Researcher: A tryptophan sits on a loop at one end of this site, beside a stretch of helices. The target is a hemerythrin HHE cation binding domain-containing protein from Sinobacterium, possibly just one domain of it, and the binder is a 66-residue minibinder.

Target: MNTSLQIDLQQTAAAPLVAAYHRYMDELLVLQQESLVAGELSLALDFWQLHVAMLRCHAEIEDRYLEQVSAEQQASWRWPATLYLAEHRKILQFAERVEARLSAMQAPLALRQIVEEIDKQRSYKNLLEHHEEREEIALLLEMPKTAAVLTAALERDIVSQWTQLYQAQQPSLASLQQRLQRLRR

Starting binder: SKEEIEEKIRRLMERIRSGEEPIEEFFEEFLDILDEVIDDDELMEVLNDYMDDIYDLLEALADRQR

This is the structural model for those sequences.
């Protein structure tokens, strides 16, 4: 069983919960790529859709509160709120390019086509991972100290919206994992 | 071109190392380069090769300016 896909829902603090959802989104991306390697385009698109739904929810929730952070509240932050906002926009733009390429593919997939797509996704993954790390080592440690009211609201939305989406995905995820397991050797 | 993008990246990194401007200026320039290359896979690969180094330099600068 992959522990990255299992979230401790007893956790309510933003920092560990966001980190856990980052690992969940990362693993969905890996499962999407594994499906491509197996030549299973529709399975890859299904995993991709779970990944991007979590990404959009993540950006929407965080942007809502990052847009409200005052200059004074972020004065001591390592990174300004405008950086996080801009990175969300760029990551989503990148995600649209990945989705467009995957949607334009037709099965059966040639091996070269698979290799080239995995390679092109490296740039998306790199941007996403740097963004996730910055949130985990800076934003989520700094924001509670200088913007406690906004942090509390963010935490409530994580629990009520992001966790709800995670839970709604579980039946589909279980089905997709079973399909992928039958392809593994 | 790849050479033009690489030149912009190298100049950005040099300016970050010098640290004589506010960190926001370097963020804005980095994001402008990203906008320039995001639609071109070959140019994005050039930026990708420097991505870790750029973030490391920005992290070090953020620590110095605090």
């Amino acid at each position: 069983m992959n522990t990255s896909l299992q979230i401790d829902l007893q956790q309510t603090a933003a920092a560990p919960l966001v980190a856990a959802y980052h690992r969940y989104m990362d693993e969905l991306l890996v499962l999407q790529q594994e499906s491509l390697v197996a030549g299973e385009l529709s399975l890859a698109l299904d995993f991709w859709q779970l990944h991007v739904a979590m990404l959009r929810c993540h950006a929407e929730i965080e942007d809502r509160y990052l847009e409200q952070v005052s200059a004074e509240q972020q004065a001591s932050w390592r990174w300004p709120a405008t950086l996080y906002l801009a990175e969300h926009r760029k990551i989503l733009q990148f995600a649209e390019r990945v989705e467009a390429r995957l949607s334009a593919m037709q099965a059966p997939l040639a091996l070269r086509q698979i290799v080239e797509e995995i390679d092109k996704q490296r740039s998306y993954k790199n941007l996403l991972e740097h963004h996730e790390e910055r949130e985990e080592i800076a934003l989520l440690l700094e924001m509670p100290k200088t913007a406690a009211v906004l942090t509390a609201a963010l935490e409530r939305d994580i629990v009520s919206q992001w966790t709800q989406l995670y839970q709604a995905q579980q039946p589909s995820l279980a089905s997709l994992q079973q399909r992928l397991q039958r392809l593994r050797r | 071109s790849k050479e033009e993008i690489e030149e912009k990246i190298r100049r950005l990194m040099e300016r970050i190392r010098s640290g004589e401007e506010p960190i926001e200026e370097f963020f804005e320039e980095f994001l402008d380069i990203l906008d320039e290359v995001i639609d071109d896979d070959e140019l994005m690969e050039v930026l990708n090769d420097y991505m870790d180094d750029i973030y490391d330099l920005l992290e070090a600068l953020a620590d110095r300016q605090r």

Modeller: That tryptophan is the target's W79, and the binder meets the site with its second and third helices. All structures and effects on binding here are computed estimates, untested by experiment.

Researcher: What happens to the binder with N48→H, L58→I and A62→D?

Modeller: The design ranks worse, so the start remains the running best. Originally, along helix 3, N48 hydrogen-bonds to target S123 and N126, L58 rests on target W79, and A62 on target R78. The variant has no reliable predicted placement, so its contacts cannot explain the result.

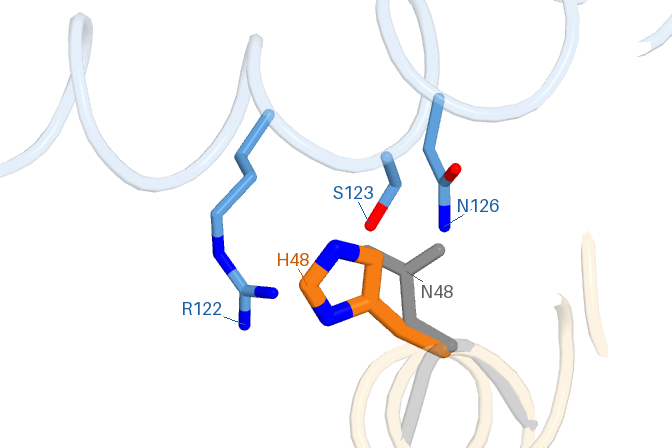
N48→H, overlaid on the earlier design's pose near target R122, S123 and N126, with the old side chain gray, the new one orange and target residues blue. Only one of the repeated predictions is pictured each time, with dashes for its possible hydrogen bonds; a bond that most other predictions lack is treated as absent in the text.

Researcher: And E59→S?

Modeller: It ranks about the same and is not kept. Both side chains lie against target W79 from helix 3. Serine adds a hydrogen bond to target R78, and binder R66 pairs with target E142, without evident benefit.

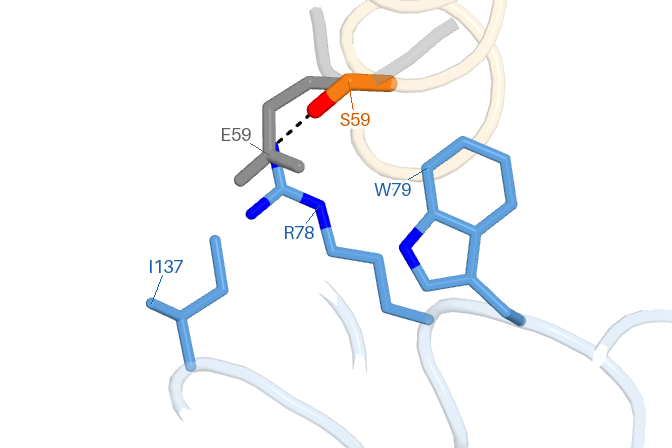
E59→S with target R78, W79 and I137.

Researcher: How does L34→M fare?

Modeller: It ranks better and becomes the running best. This helix 2 position keeps touching target K90 but trades target L127 for F94, while binder I23 gains contact with target W79. Flexible, nonpolar methionine may fit against the F94 ring more easily than branched leucine.

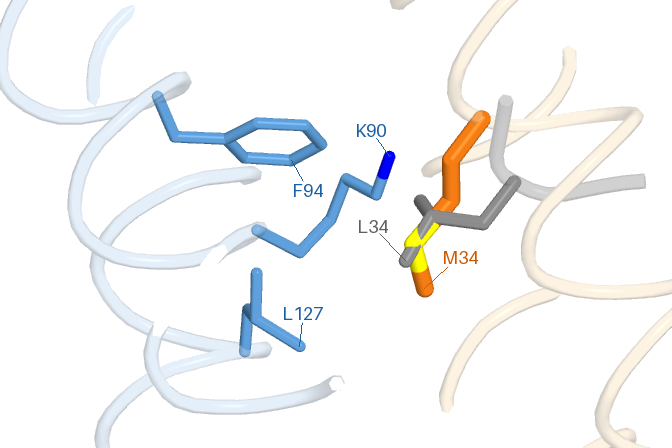
L34→M with target K90, F94 and L127.

Researcher: What about F27→Y, M51→F and L58→F?

Modeller: Together they rank better, and all are carried forward. On helix 2, Y27 still lies against target L83 and E87, and its hydroxyl hydrogen-bonds to E87 as binder Y55 loses that bond. On helix 3, the partners are unchanged: target N126 and L127 for F51, target W79 for F58. Broad rings may cover these surfaces more fully, but no replacement can be credited individually.

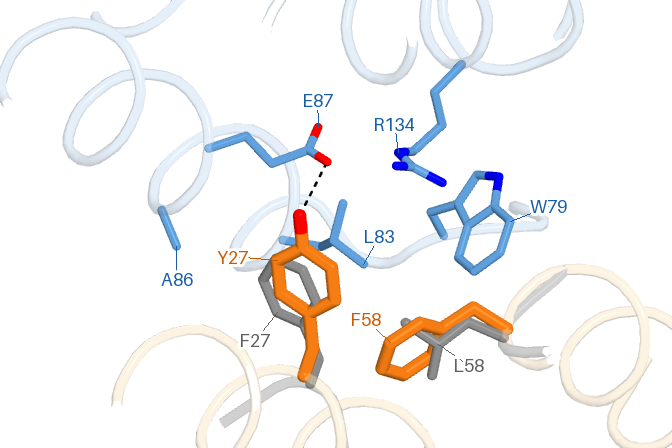
F27→Y and L58→F with target W79, L83, A86, E87 and R134.

Researcher: What does I38→N do?

Modeller: The design ranks worse, so isoleucine stays. Late in helix 2, it touches target Q93, F94 and R97, and asparagine retains F94 and R97. A polar amide is probably a poor partner for the F94 ring and the arginine's hydrocarbon stem.

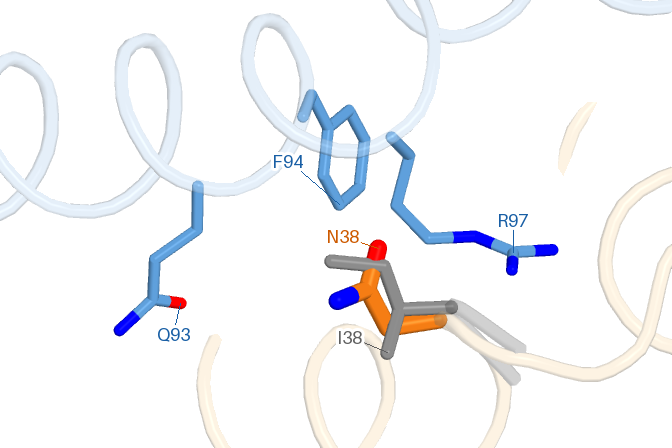
I38→N with target Q93, F94 and R97.

Researcher: And D39→M with F51→L?

Modeller: That pair ranks far worse and is dropped. In the loop between the binder's helices, methionine still touches target R97 but cannot form aspartate's salt bridge. L51 meets target S123 instead of N126 and L127. Either loss could matter, and a new salt bridge from binder E59 to target R134 does not compensate.

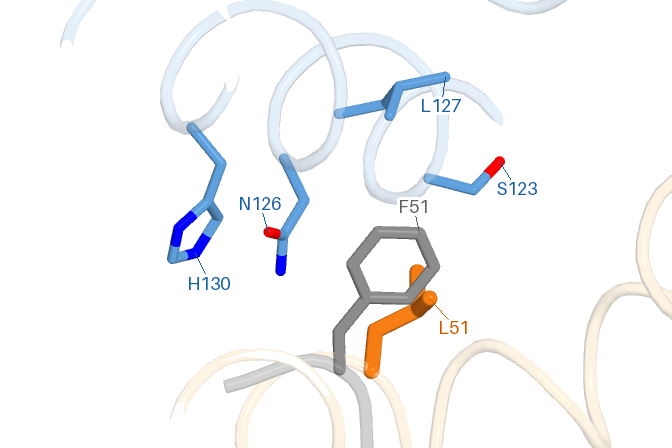
F51→L with target S123, N126, L127 and H130.

Researcher: What about I38→L?

Modeller: The ranking is essentially unchanged, and I38 remains. Leucine touches the same target residues, Q93, F94 and R97, suggesting that nonpolar character matters more here than where the side chain branches.

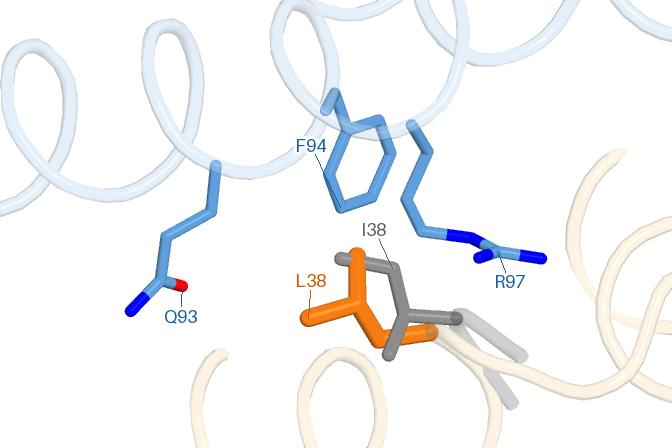
I38→L with target Q93, F94 and R97.

Researcher: How about I38→F, M44→V and Y55→M?

Modeller: This design ranks better and is the new running best. F38 leaves target Q93, keeps F94 and R97, and reaches V98 and Y124. On helix 3, V44 only grazes the target where methionine lay on its F94 and S123, and M55 keeps target H130 but gives up R134. Binder E28 gains a salt bridge to target R89, while binder D41 and D49 lose theirs. The ring may fill space that valine vacates, though these effects are not separated.

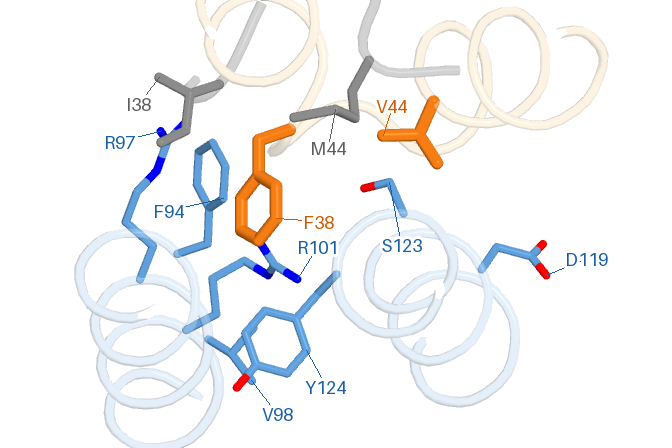
I38→F and M44→V with target F94, R97, V98, R101, D119, S123 and Y124.

Researcher: What comes of D41→W?

Modeller: It ranks level with the running best and is not adopted. Early in helix 3, aspartate touches target E116 and K120, with its negative charge near both E116 and D119. Tryptophan removes that charge and lies against all those residues, perhaps gaining little because they make such a polar surface.

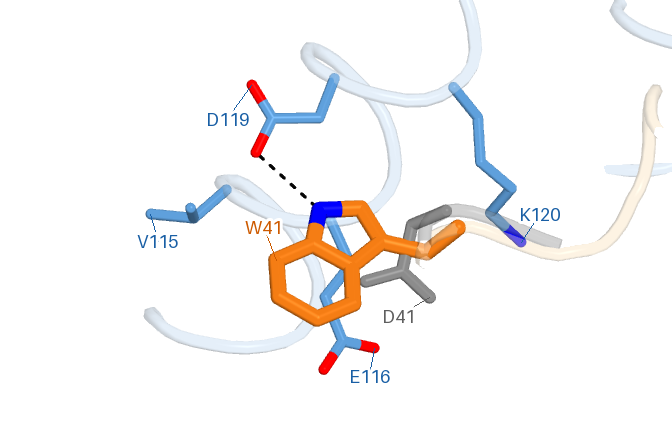
D41→W with target V115, E116, D119 and K120.

Researcher: And D41→Q with F58→E?

Modeller: They rank worse, and neither is kept. Neutral Q41 hydrogen-bonds to target D119. E58 still touches target W79, adding a hydrogen bond to it and a salt bridge to target R134, but binder I23 and E59 lose contact with W79. Poorer nonpolar cover of the tryptophan is a plausible cause, though Q41 may contribute.

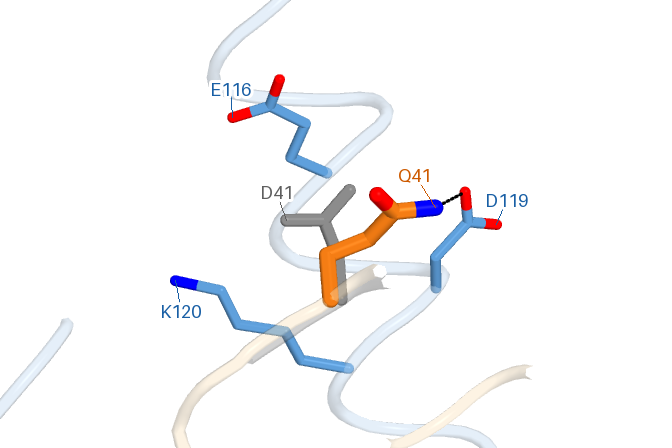
D41→Q with target E116, D119 and K120.

Researcher: What of F30→Y, N48→R and E59→W?

Modeller: The result ranks far worse and is discarded. On helix 2, F30 only brushes target L127, and tyrosine finds no lasting partner. R48 exchanges the hydrogen bond to target N126 for a salt bridge to D119, bringing its positive charge near target R122. W59 spreads over target R78, W79, R134 and I137 but loses glutamate's bonds to R78. Binder F51 also slips off target L127 and H130, so the added bulk may disturb the seating of helix 3.

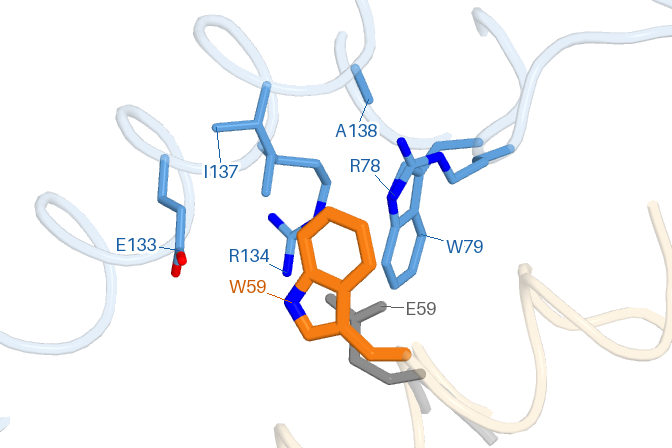
E59→W with target R78, W79, E133, R134, I137 and A138.

Researcher: How do E28→Q, D40→G and F51→Y do?

Modeller: They rank far worse, leaving the running best intact. Q28, on helix 2, loses the salt bridge to target R89. Loop position 40 hardly meets the target either way, though glycine could loosen the backbone. Y51 hydrogen-bonds to target H130 and the backbone of N126 and L127, but no longer packs against L127. The new bonds may not repay burying a hydroxyl, although any of these replacements could be responsible.

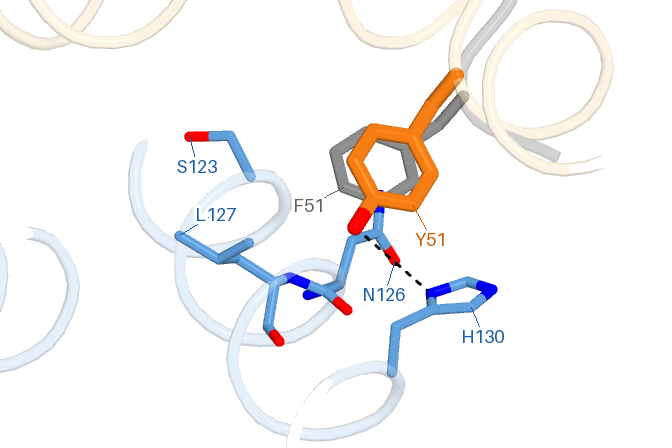
F51→Y with target S123, N126, L127 and H130.

Researcher: And Y27→F, F38→M and D41→S?

Modeller: There is no real change in rank, so none is retained. F27 keeps its packing but loses hydrogen bonds to target E87 and R134. M38 holds target F94 and R97 but not V98 or Y124, and S41 sheds the charge and most contact. Binder D32 gains a salt bridge to target K90. Losses and gains may cancel, but neither the hydroxyl at 27 nor the ring at 38 looks indispensable.

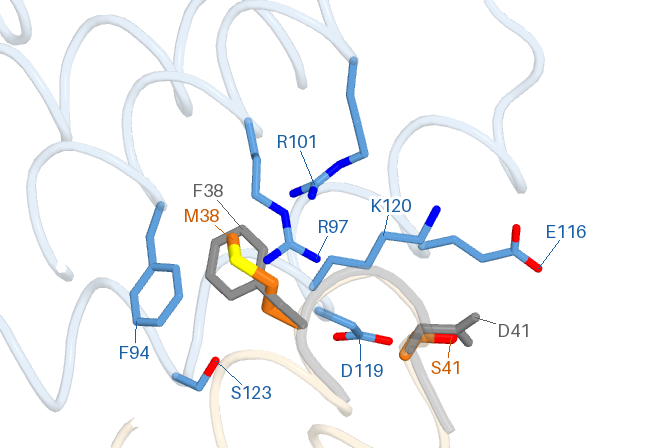
F38→M and D41→S with target F94, R97, R101, E116, D119, K120 and S123.

Researcher: What about E59→D?

Modeller: The two rank about equally, and glutamate stays. The shorter acid preserves the salt bridge to target R78 and contact with W79, losing only a backbone hydrogen bond to R78. Serine's similar result suggests a tolerant position.

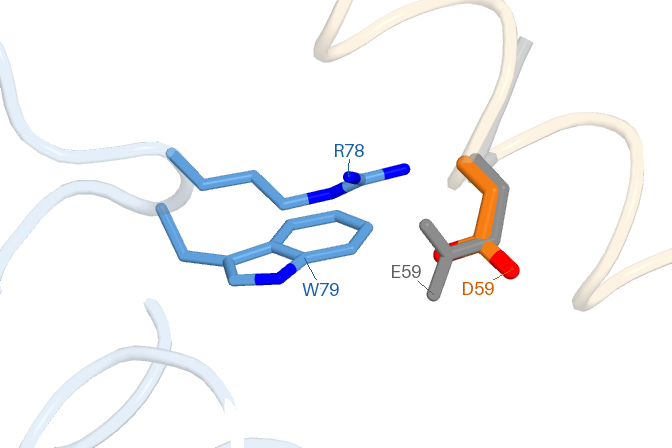
E59→D with target R78 and W79.

Researcher: What happens with F38→M, V44→I and D63→S?

Modeller: This combination ranks far worse and is set aside. M38 again loses target V98 and Y124, the larger I44 presses on target S123, and S63, late in helix 3, forfeits the salt bridge to target R78. M38 was tolerated earlier, so suspicion falls on the other replacements or their combination with it.

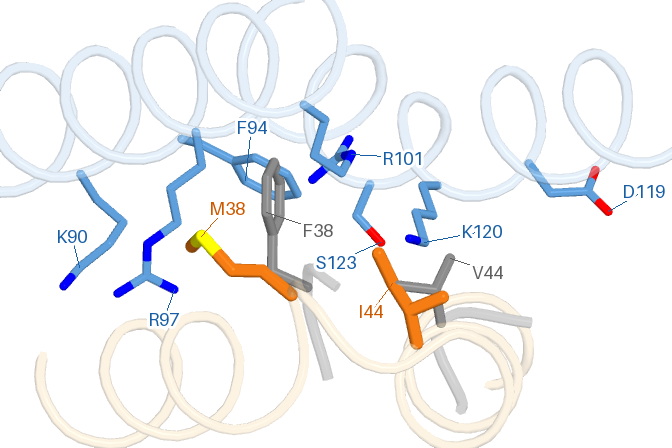
F38→M and V44→I with target K90, F94, R97, R101, D119, K120 and S123.

Researcher: And E24→I with D41→A?

Modeller: The design ranks better, and both are kept. On helix 2, glutamate touched target P80, whereas isoleucine lies on T82 and L83, extending the nonpolar contact. A41 largely withdraws from target E116, D119 and K120. Removing that charge with tryptophan brought no gain, so I24 may matter more, but neither is isolated.

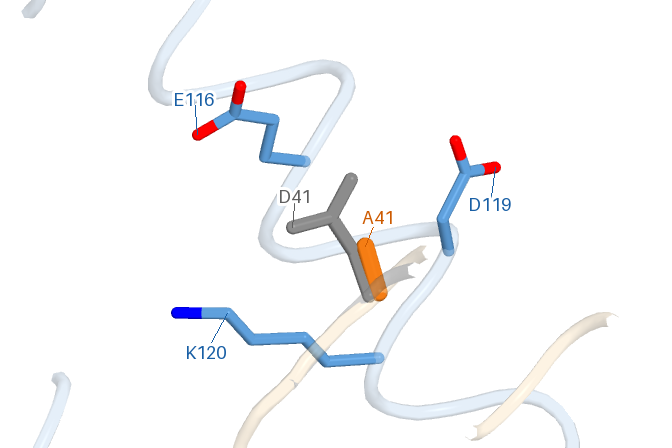
D41→A with target E116, D119 and K120.

Researcher: Which design is best overall?

Modeller: That last one, which ranks far better than the start and has a confidently predicted interface.

Final binder: SKEEIEEKIRRLMERIRSGEEPIIEFYEEFLDIMDEVFDDAELVEVLNDYFDDIMDLFEALADRQR

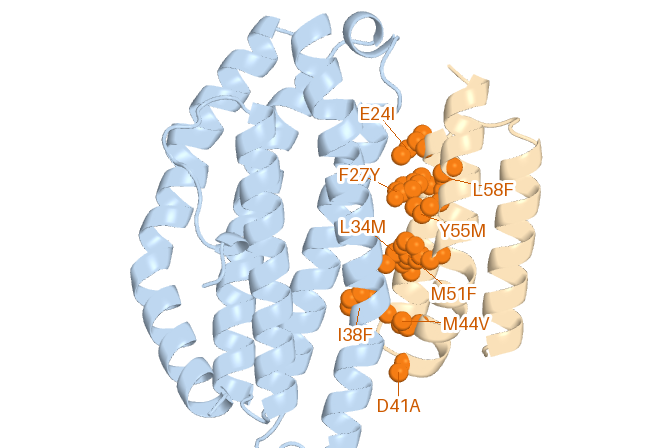
The final complex, with the target pale blue, the binder pale orange and side chains that differ from the start as orange spheres.

Researcher: So what does this target want?

Modeller: The predictions favor nonpolar cover of its W79, P80 and L83 by binder I23, I24, an aromatic residue at 27 and F58. They favor methionine at 34 and a hydrophobic residue at 38 against target F94, and phenylalanine at 51 against target L127 and H130. Around these, binder N48 hydrogen-bonds to target N126, and acids meet the target's positive charges: E28 with R89, D32 and D35 with K90, D39 with R97 and R101, and D63 with R78. Positions 41 and 59 accept some variety.

The clearest thing to avoid is a polar residue such as asparagine at 38. Less certainly, since these changes came in groups, the predictions disfavor leucine or tyrosine at 51, a charge at 58, larger residues at 48, and removing the acids at 28, 39 or 63.